Fitting a helical minibinder to a Papaver dirigent protein

This site poses a mixed chemical problem. Aromatic and aliphatic side chains, which favor being covered, lie among serines, acids and bases, which need polar partners or access to water. The target is a dirigent protein from Papaver, or possibly one domain of it, and the binder is a 63-residue helical miniprotein.

Target sequence: MSMENMSNLHFYFHDNYITGNYPTSCKIGEAPGISNSSSTLFGELYMLDSPLTVGPALDSRVIGRSQCLYGFSDQNDFAFTMGISLVFTGIKKFNGSTINIFTRNPISHTYREFAIVGGTGYFEYARGFIIGKTYWYNIKNVILEYSCTIVYY

Starting binder: DLLEYLSSLAKIDKKGSKVFKNAEKKMQEMKDNGEDEEDIENFLFIIVKFLEKHLESKKKKKQ

This is the structural model for those sequences.
């Protein structure tokens, strides 16, 4: 019997931008001086708490939340460094468990690979990756498609 | 047109102008590398959204 488990998860992330009544992300700081001279948004810092759903529709079943502290961290290109906790609340066997991510996100790439660096509860010792891709967007919302390959114990 | 909209946002402040010029350069690099038009539009959309977040945060800090 293997001590490792492997799961493939597929779900959708919803960001309702600053123009909505209940925004899911906000800017929390910026580097003084350097931020004003930046051509890459370098030094801008953000926080996010967004629903994860089984399907792309906003009224699809919520399975958890993505909670993230992130910022533009590259002086020469448009790229984030992101610290993410995926918190599962809507899948019974995962309830209360987390997948934890610390990753670079180069914005100009179509497929963005996010490193899984750990997990809690059901996902103890999790490793793996998430492939993120923009599913749909408009002036108010972005929907990202997440395809996860997770190895855990 | 996302590029025209980005250009109009860029005129609002000095940071926007620098970001717009760099985004144009990056878009041209993507075109030169044969990137899909949809991927280039997605990149521009992300830049637009973060300039909008910047402008919104300035409104919230006027207190």

Every structure and every effect on binding here comes from prediction, and none has been measured. Substitutions are always in the binder, and each candidate is compared with the template, meaning the best design so far. The binder initially engages the target through helices 2 and 3, with its Phe50 among the target's Tyr46, Tyr70, Phe72 and Phe80.

1. Leu2→Asn + Asn22→Thr gives a predicted gain in affinity. On helix 2, Thr22 keeps the asparagine's contacts with target Ser39 and Phe78 and adds a hydrogen bond to the Ser39 side chain. Position 2, on helix 1, only grazes target Tyr137 either way. Threonine's hydroxyl and methyl plausibly suit its half-polar niche, though neither change is tested alone. Both enter the template.

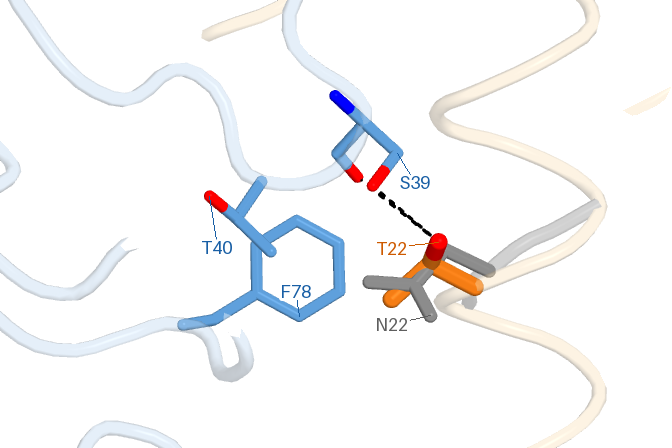
Asn22→Thr near target Ser39, Thr40 and Phe78, with the old side chain gray, the new one orange and target residues blue. The close-ups each come from a single predicted structure, whose polar contacts are dashed; the description keeps to bonds found in a majority of the models.

2. Calculations indicate that Ile47→Met is about neutral toward complex formation. This helix 3 residue still touches target Phe78 and now reaches Ile107 too, but the longer, more flexible chain brings no evident benefit. Ile47 stays.

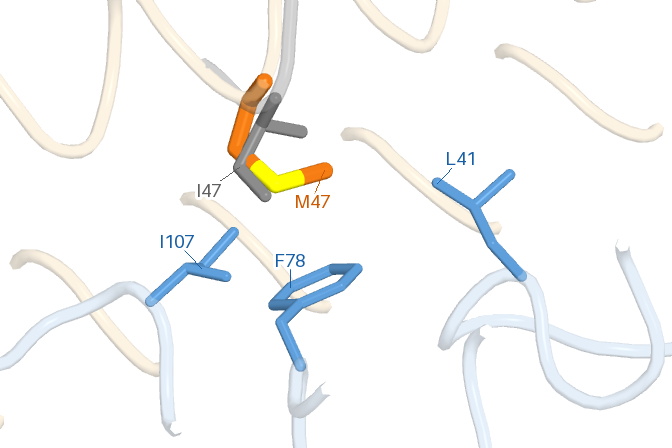
Ile47→Met with target Leu41, Phe78 and Ile107.

3. With Lys15→Arg + Phe45→Met + Lys53→Arg, predicted affinity falls below the template's. Arg15, on helix 2, keeps the salt bridge to target Glu44 but comes close to the positive Lys27. On helix 3, Met45 trades target Val142 for Ile139, and Arg53 gains a salt bridge to target Asp15. Charge repulsion may contribute, but the cause is not isolated. The template stands.

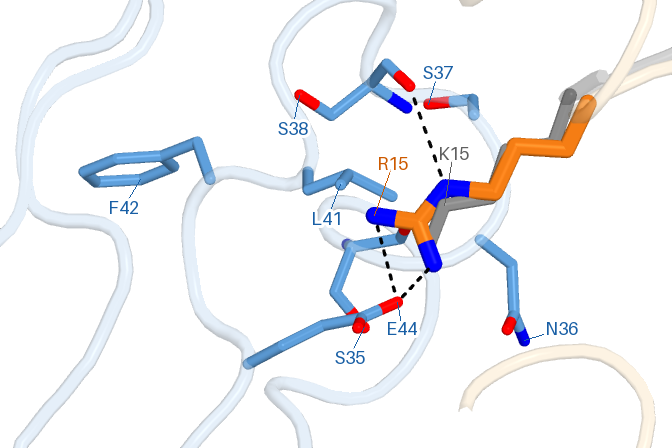
Lys15→Arg with target Ser35, Asn36, Ser38, Leu41 and Glu44.

4. The modeled complex suggests that Lys49→Asp tightens binding. This helix 3 position stays against target Tyr17, while its hydrogen bond moves from the target's Ile139 backbone to that of Ile18. A carboxylate can accept a bond from a backbone NH, which may explain the gain, as may new bonds from binder Glu38 and Glu41 to target Tyr137. Asp49 is carried forward.

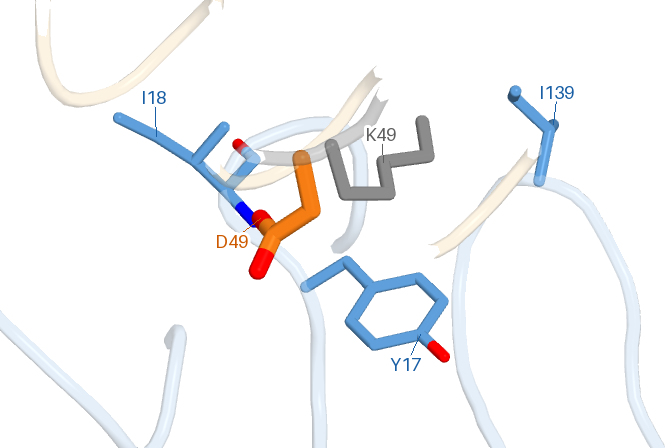
Lys49→Asp with target Tyr17, Ile18 and Ile139.

5. For Tyr5→Glu + Ser57→Gly, computed affinity declines. Position 5, on helix 1, has no stable target contact in either form. Gly57 loses serine's hydrogen bond and packing with target Lys27, and the salt bridge from binder Lys61 to target Glu30 disappears. Glycine may also loosen the end of helix 3. Neither change is kept.

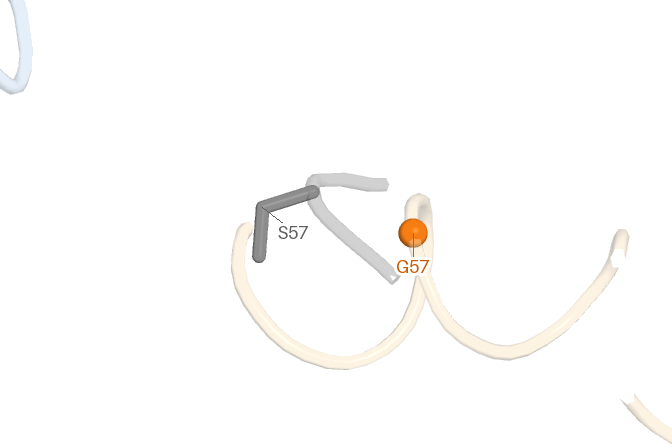
Ser57→Gly, with the old binder laid onto the new pose and no target residue close enough to draw.

6. Asp49→Lys + Phe50→His + Lys53→Leu brings a predicted affinity gain. His50 keeps all of phenylalanine's aromatic neighbors and adds a hydrogen bond to target Tyr70. Leu53 lies against target Tyr17, Ser25 and Tyr46, covering rings without bringing a charge along. The restored Lys49 forms a salt bridge with target Asp15. Aspartate was favored in candidate 4, so either the preference at 49 depends on its neighbors or the other changes outweigh the reversal. All three join the template.

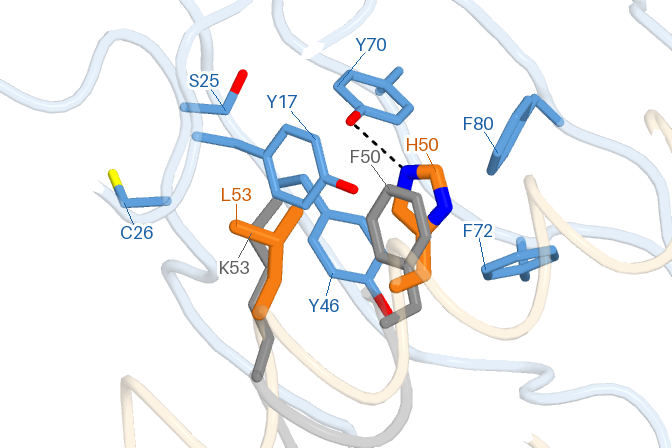
Phe50→His + Lys53→Leu with target Tyr17, Ser25, Tyr46, Tyr70, Phe72 and Phe80.

7. By calculation, Tyr5→Leu + Asn42→Ala + Glu56→Lys disfavors complex formation. Ala42, on helix 3, touches target Thr134 but cannot make asparagine's hydrogen bond to it. Leu5 gives up the contact that tyrosine has in this template with target Ile139, and position 56 remains marginal to the interface. The missing bond is one plausible cost, and the template is unchanged.

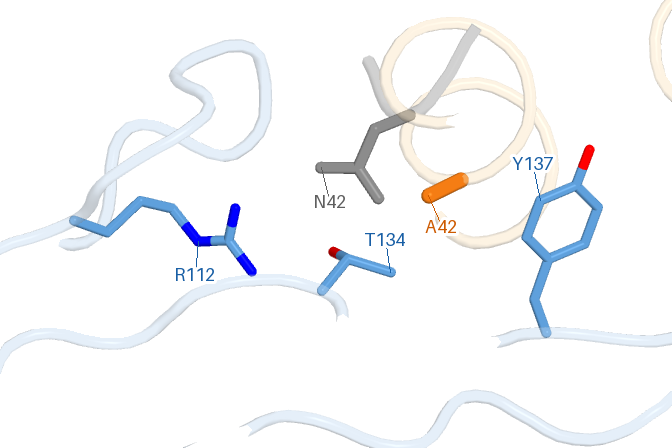
Asn42→Ala with target Arg112, Thr134 and Tyr137.

8. Under Lys31→Ile + Asn42→Ser + Phe45→Ala, expected affinity is lower than the template's. Ser42 preserves the bond to target Thr134, and position 31 on helix 2 stays out of contact. Ala45, however, loses phenylalanine's contacts with target Tyr17, Tyr137 and Val142, so a methyl is probably too short to cover that patch. The candidate is dropped.

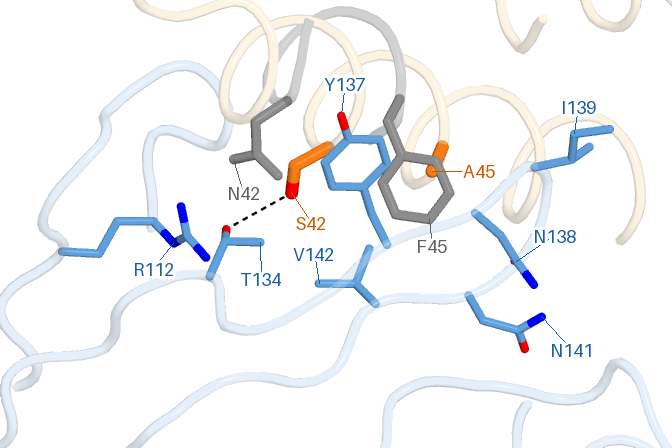
Phe45→Ala + Asn42→Ser with target Thr134, Tyr137, Ile139 and Val142.

9. Modeling suggests that Ile47→Leu + His50→Phe + His54→Gln loosens binding considerably. Phe50 occupies the same aromatic cluster but cannot hydrogen-bond to target Tyr70. Gln54, one turn along helix 3, bonds to target Glu44 instead of Lys27, while Leu47 keeps target Phe78 and adds Ile107. Together with candidate 6, this points toward a polar ring at 50, although neither candidate isolates it. Both histidines and Ile47 remain.

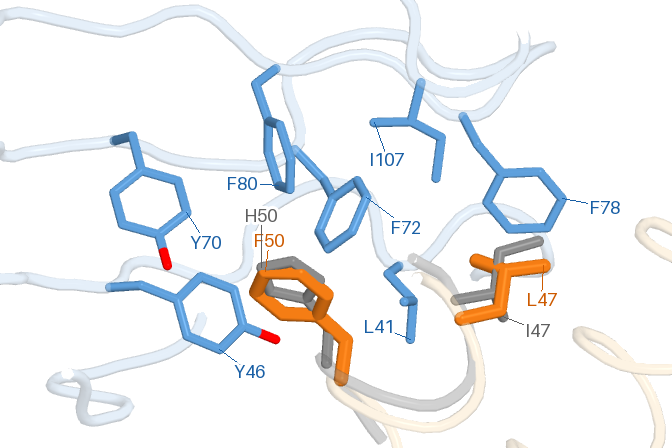
His50→Phe + Ile47→Leu with target Tyr46, Tyr70, Phe72, Phe78, Phe80 and Ile107.

10. For Lys18→Leu + Thr22→Met + Leu53→Trp, modeled affinity drops. Leu18, on helix 2, settles against target Ser37 and Ser39, which lysine only skims. Met22 reaches target Thr40 but forfeits the bond to Ser39, and Trp53 exchanges target Tyr17 for Lys27. Binder Lys15 also loses its salt bridge to target Glu30. Added bulk seems a poor trade for these polar interactions, and none of it is adopted.

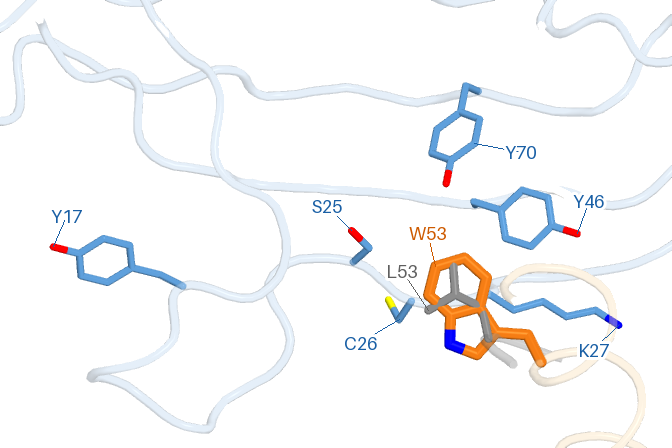
Leu53→Trp with target Tyr17, Ser25, Lys27 and Tyr46.

11. Lys18→Met + Met30→Pro + Ile46→Leu + Glu52→Met leads to a large predicted loss. Pro30 abandons methionine's contact with target Ser108 and, lacking a backbone NH, may distort helix 2. On helix 3, Leu46 keeps target Ile107 but loses Phe80. Met18 meets target Ser37 and Ser39, and Met52 adds target Ile139 to its Ile18 contact. Proline and poorer core packing are both suspects. The template stays.

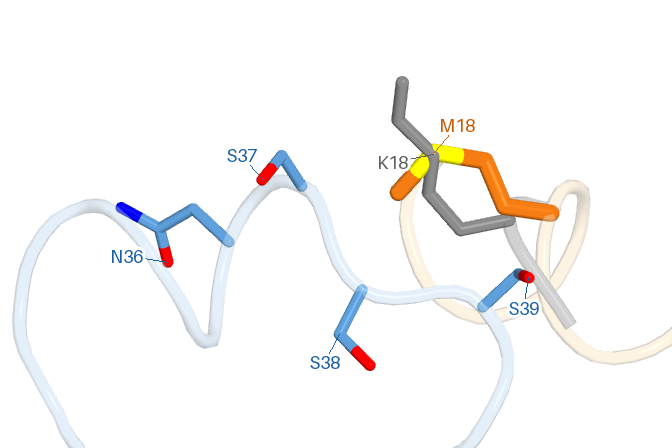
Lys18→Met with target Asn36, Ser37, Ser38 and Ser39.

12. The calculations have Asn2→Leu + Val19→Leu + Thr22→Tyr + Glu52→Leu disfavoring the complex. Leu2 touches target Tyr137 but lacks the hydrogen bond Asn2 makes in this template. Leu19, on helix 2, retains target Leu41 but loses Ser39 and Phe78. Tyr22 bonds to the target's Phe78 backbone instead of Ser39, and binder Ala23 loses touch with Phe78. Leu52 still meets target Ile18. Larger residues may crowd this face of helix 2, and the set is discarded.

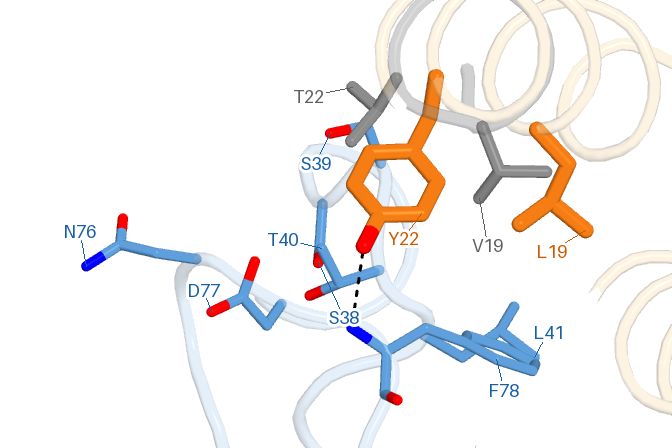
Thr22→Tyr + Val19→Leu with target Ser39, Thr40, Leu41, Asp77 and Phe78.

13. With Asn2→Trp + Val19→Ile, predicted affinity is again below the template's. Trp2 spreads across target Tyr137, Asn138 and Ile139 but loses the hydrogen bond. Ile19 keeps valine's partners and adds target Thr40, while binder Lys15 loses its packing against target Leu41 and Glu44. The lost interactions may matter more than the wider coverage. Asn2 and Val19 stay.

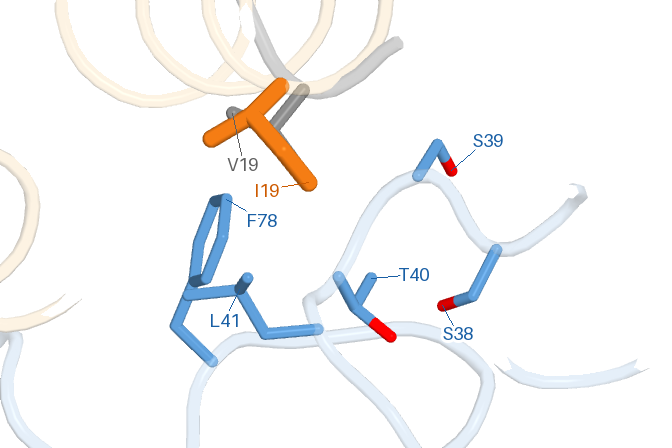
Val19→Ile with target Ser39, Thr40, Leu41 and Phe78.

14. The model suggests that Val48→Thr + Leu53→Phe weakens binding. Position 48, on helix 3, makes no lasting target contact. Phe53 keeps leucine's partners and extends to target Cys26 and Lys27, while binder Lys15 loses its salt bridge to target Glu30. Tryptophan does likewise to that bridge in candidate 10, so a large ring at 53 may disturb the area, though Thr48 could also affect the fold. The template holds.

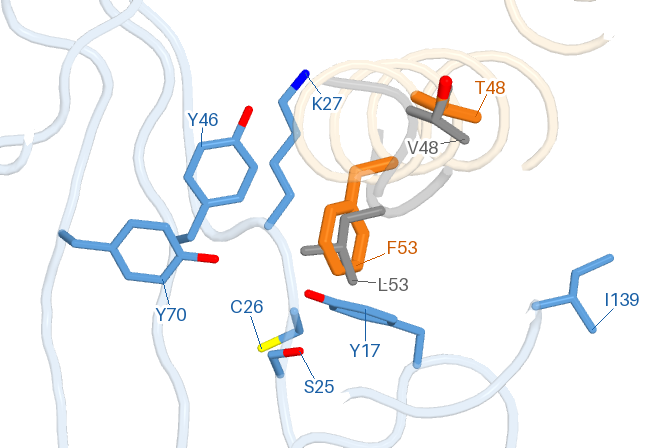
Leu53→Phe + Val48→Thr with target Tyr17, Ser25, Cys26, Lys27 and Tyr46.

15. For Ala23→Asp + Ile46→Arg, computed affinity falls sharply. Asp23, on helix 2, puts a carboxylate where a methyl met target Phe78. Arg46 bonds to the target's Ile107 backbone but loses Phe80 and approaches the like-charged Arg112, and the whole pose shifts. Placing charges against this nonpolar surface is the likely penalty. Neither is retained.

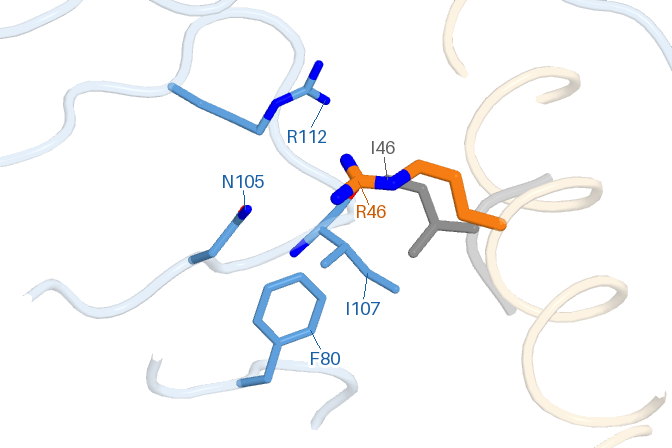
Ile46→Arg with target Phe80, Asn105, Ile107 and Arg112.

16. Tyr5→Ser + Lys15→Leu + Glu41→Asp + Phe45→Met yields a predicted gain. Leu15 surrenders salt bridges to target Glu30 and Glu44, along with its hydrogen bonds, but escapes the repulsion from Lys27 and nestles against Ile34, Leu41 and Glu44. Binder Lys18 now rests on target Ile34, Ser38 and Ser39. Met45 still covers target Tyr137 and Val142, Ser5 loses target Ile139, and position 41 on helix 3 stays peripheral. Leu15 is an attractive explanation, but it is not tested alone. All four are kept.

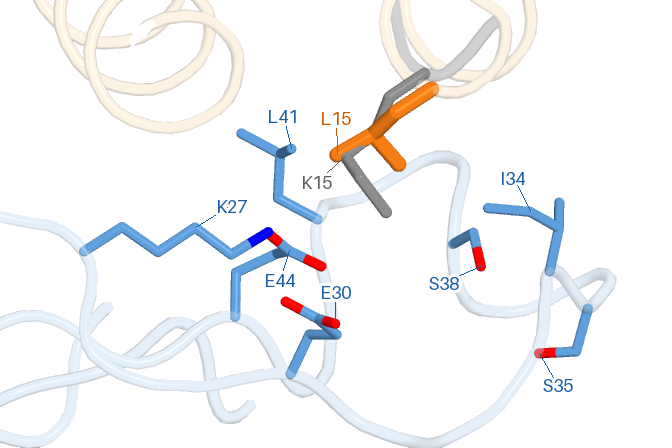
Lys15→Leu with target Lys27, Glu30, Ile34, Leu41 and Glu44.

Candidate 16 is the best design overall, with a confidently modeled interface and predicted binding far better than the starting binder's.

Final binder: DNLESLSSLAKIDKLGSKVFKTAEKKMQEMKDNGEDEEDIDNFLMIIVKHLELHLESKKKKKQ

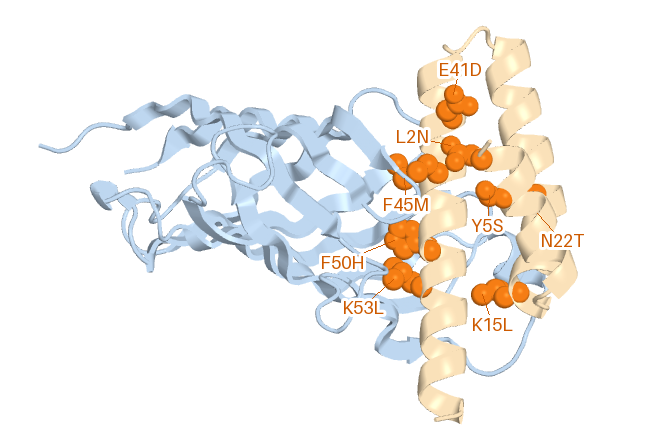
The final complex, with the target pale blue, the binder pale orange and side chains that differ from the start as orange spheres.

So what does this target want? Most substitutions come in groups, so these preferences are inferences. The predictions favor a compact nonpolar core, with binder Val19, Ala23, Phe43, Ile46 and Ile47 covering the patch formed by target Leu41, Phe78, Phe80 and Ile107. Methionine is tolerated at 47. They also favor leucine at 15 and 53, and a sizable hydrophobe at 45 over target Tyr137 and Val142.

Among the polar contacts, they favor a hydrogen-bonding ring at 50 beside target Tyr70, threonine at 22 for target Ser39, and asparagines at 2 and 42 for target Tyr137 and Thr134. Binder His54 and Ser57 are worth keeping beside target Lys27, while position 49 can use either charge, depending on context.

The predictions argue against charges at 23 and 46, larger residues at 19 and 22, bulky rings at 53, alanine at 45, and proline or glycine in the contacting helices. Extra contacts or salt bridges alone are a poor guide to predicted binding at this site.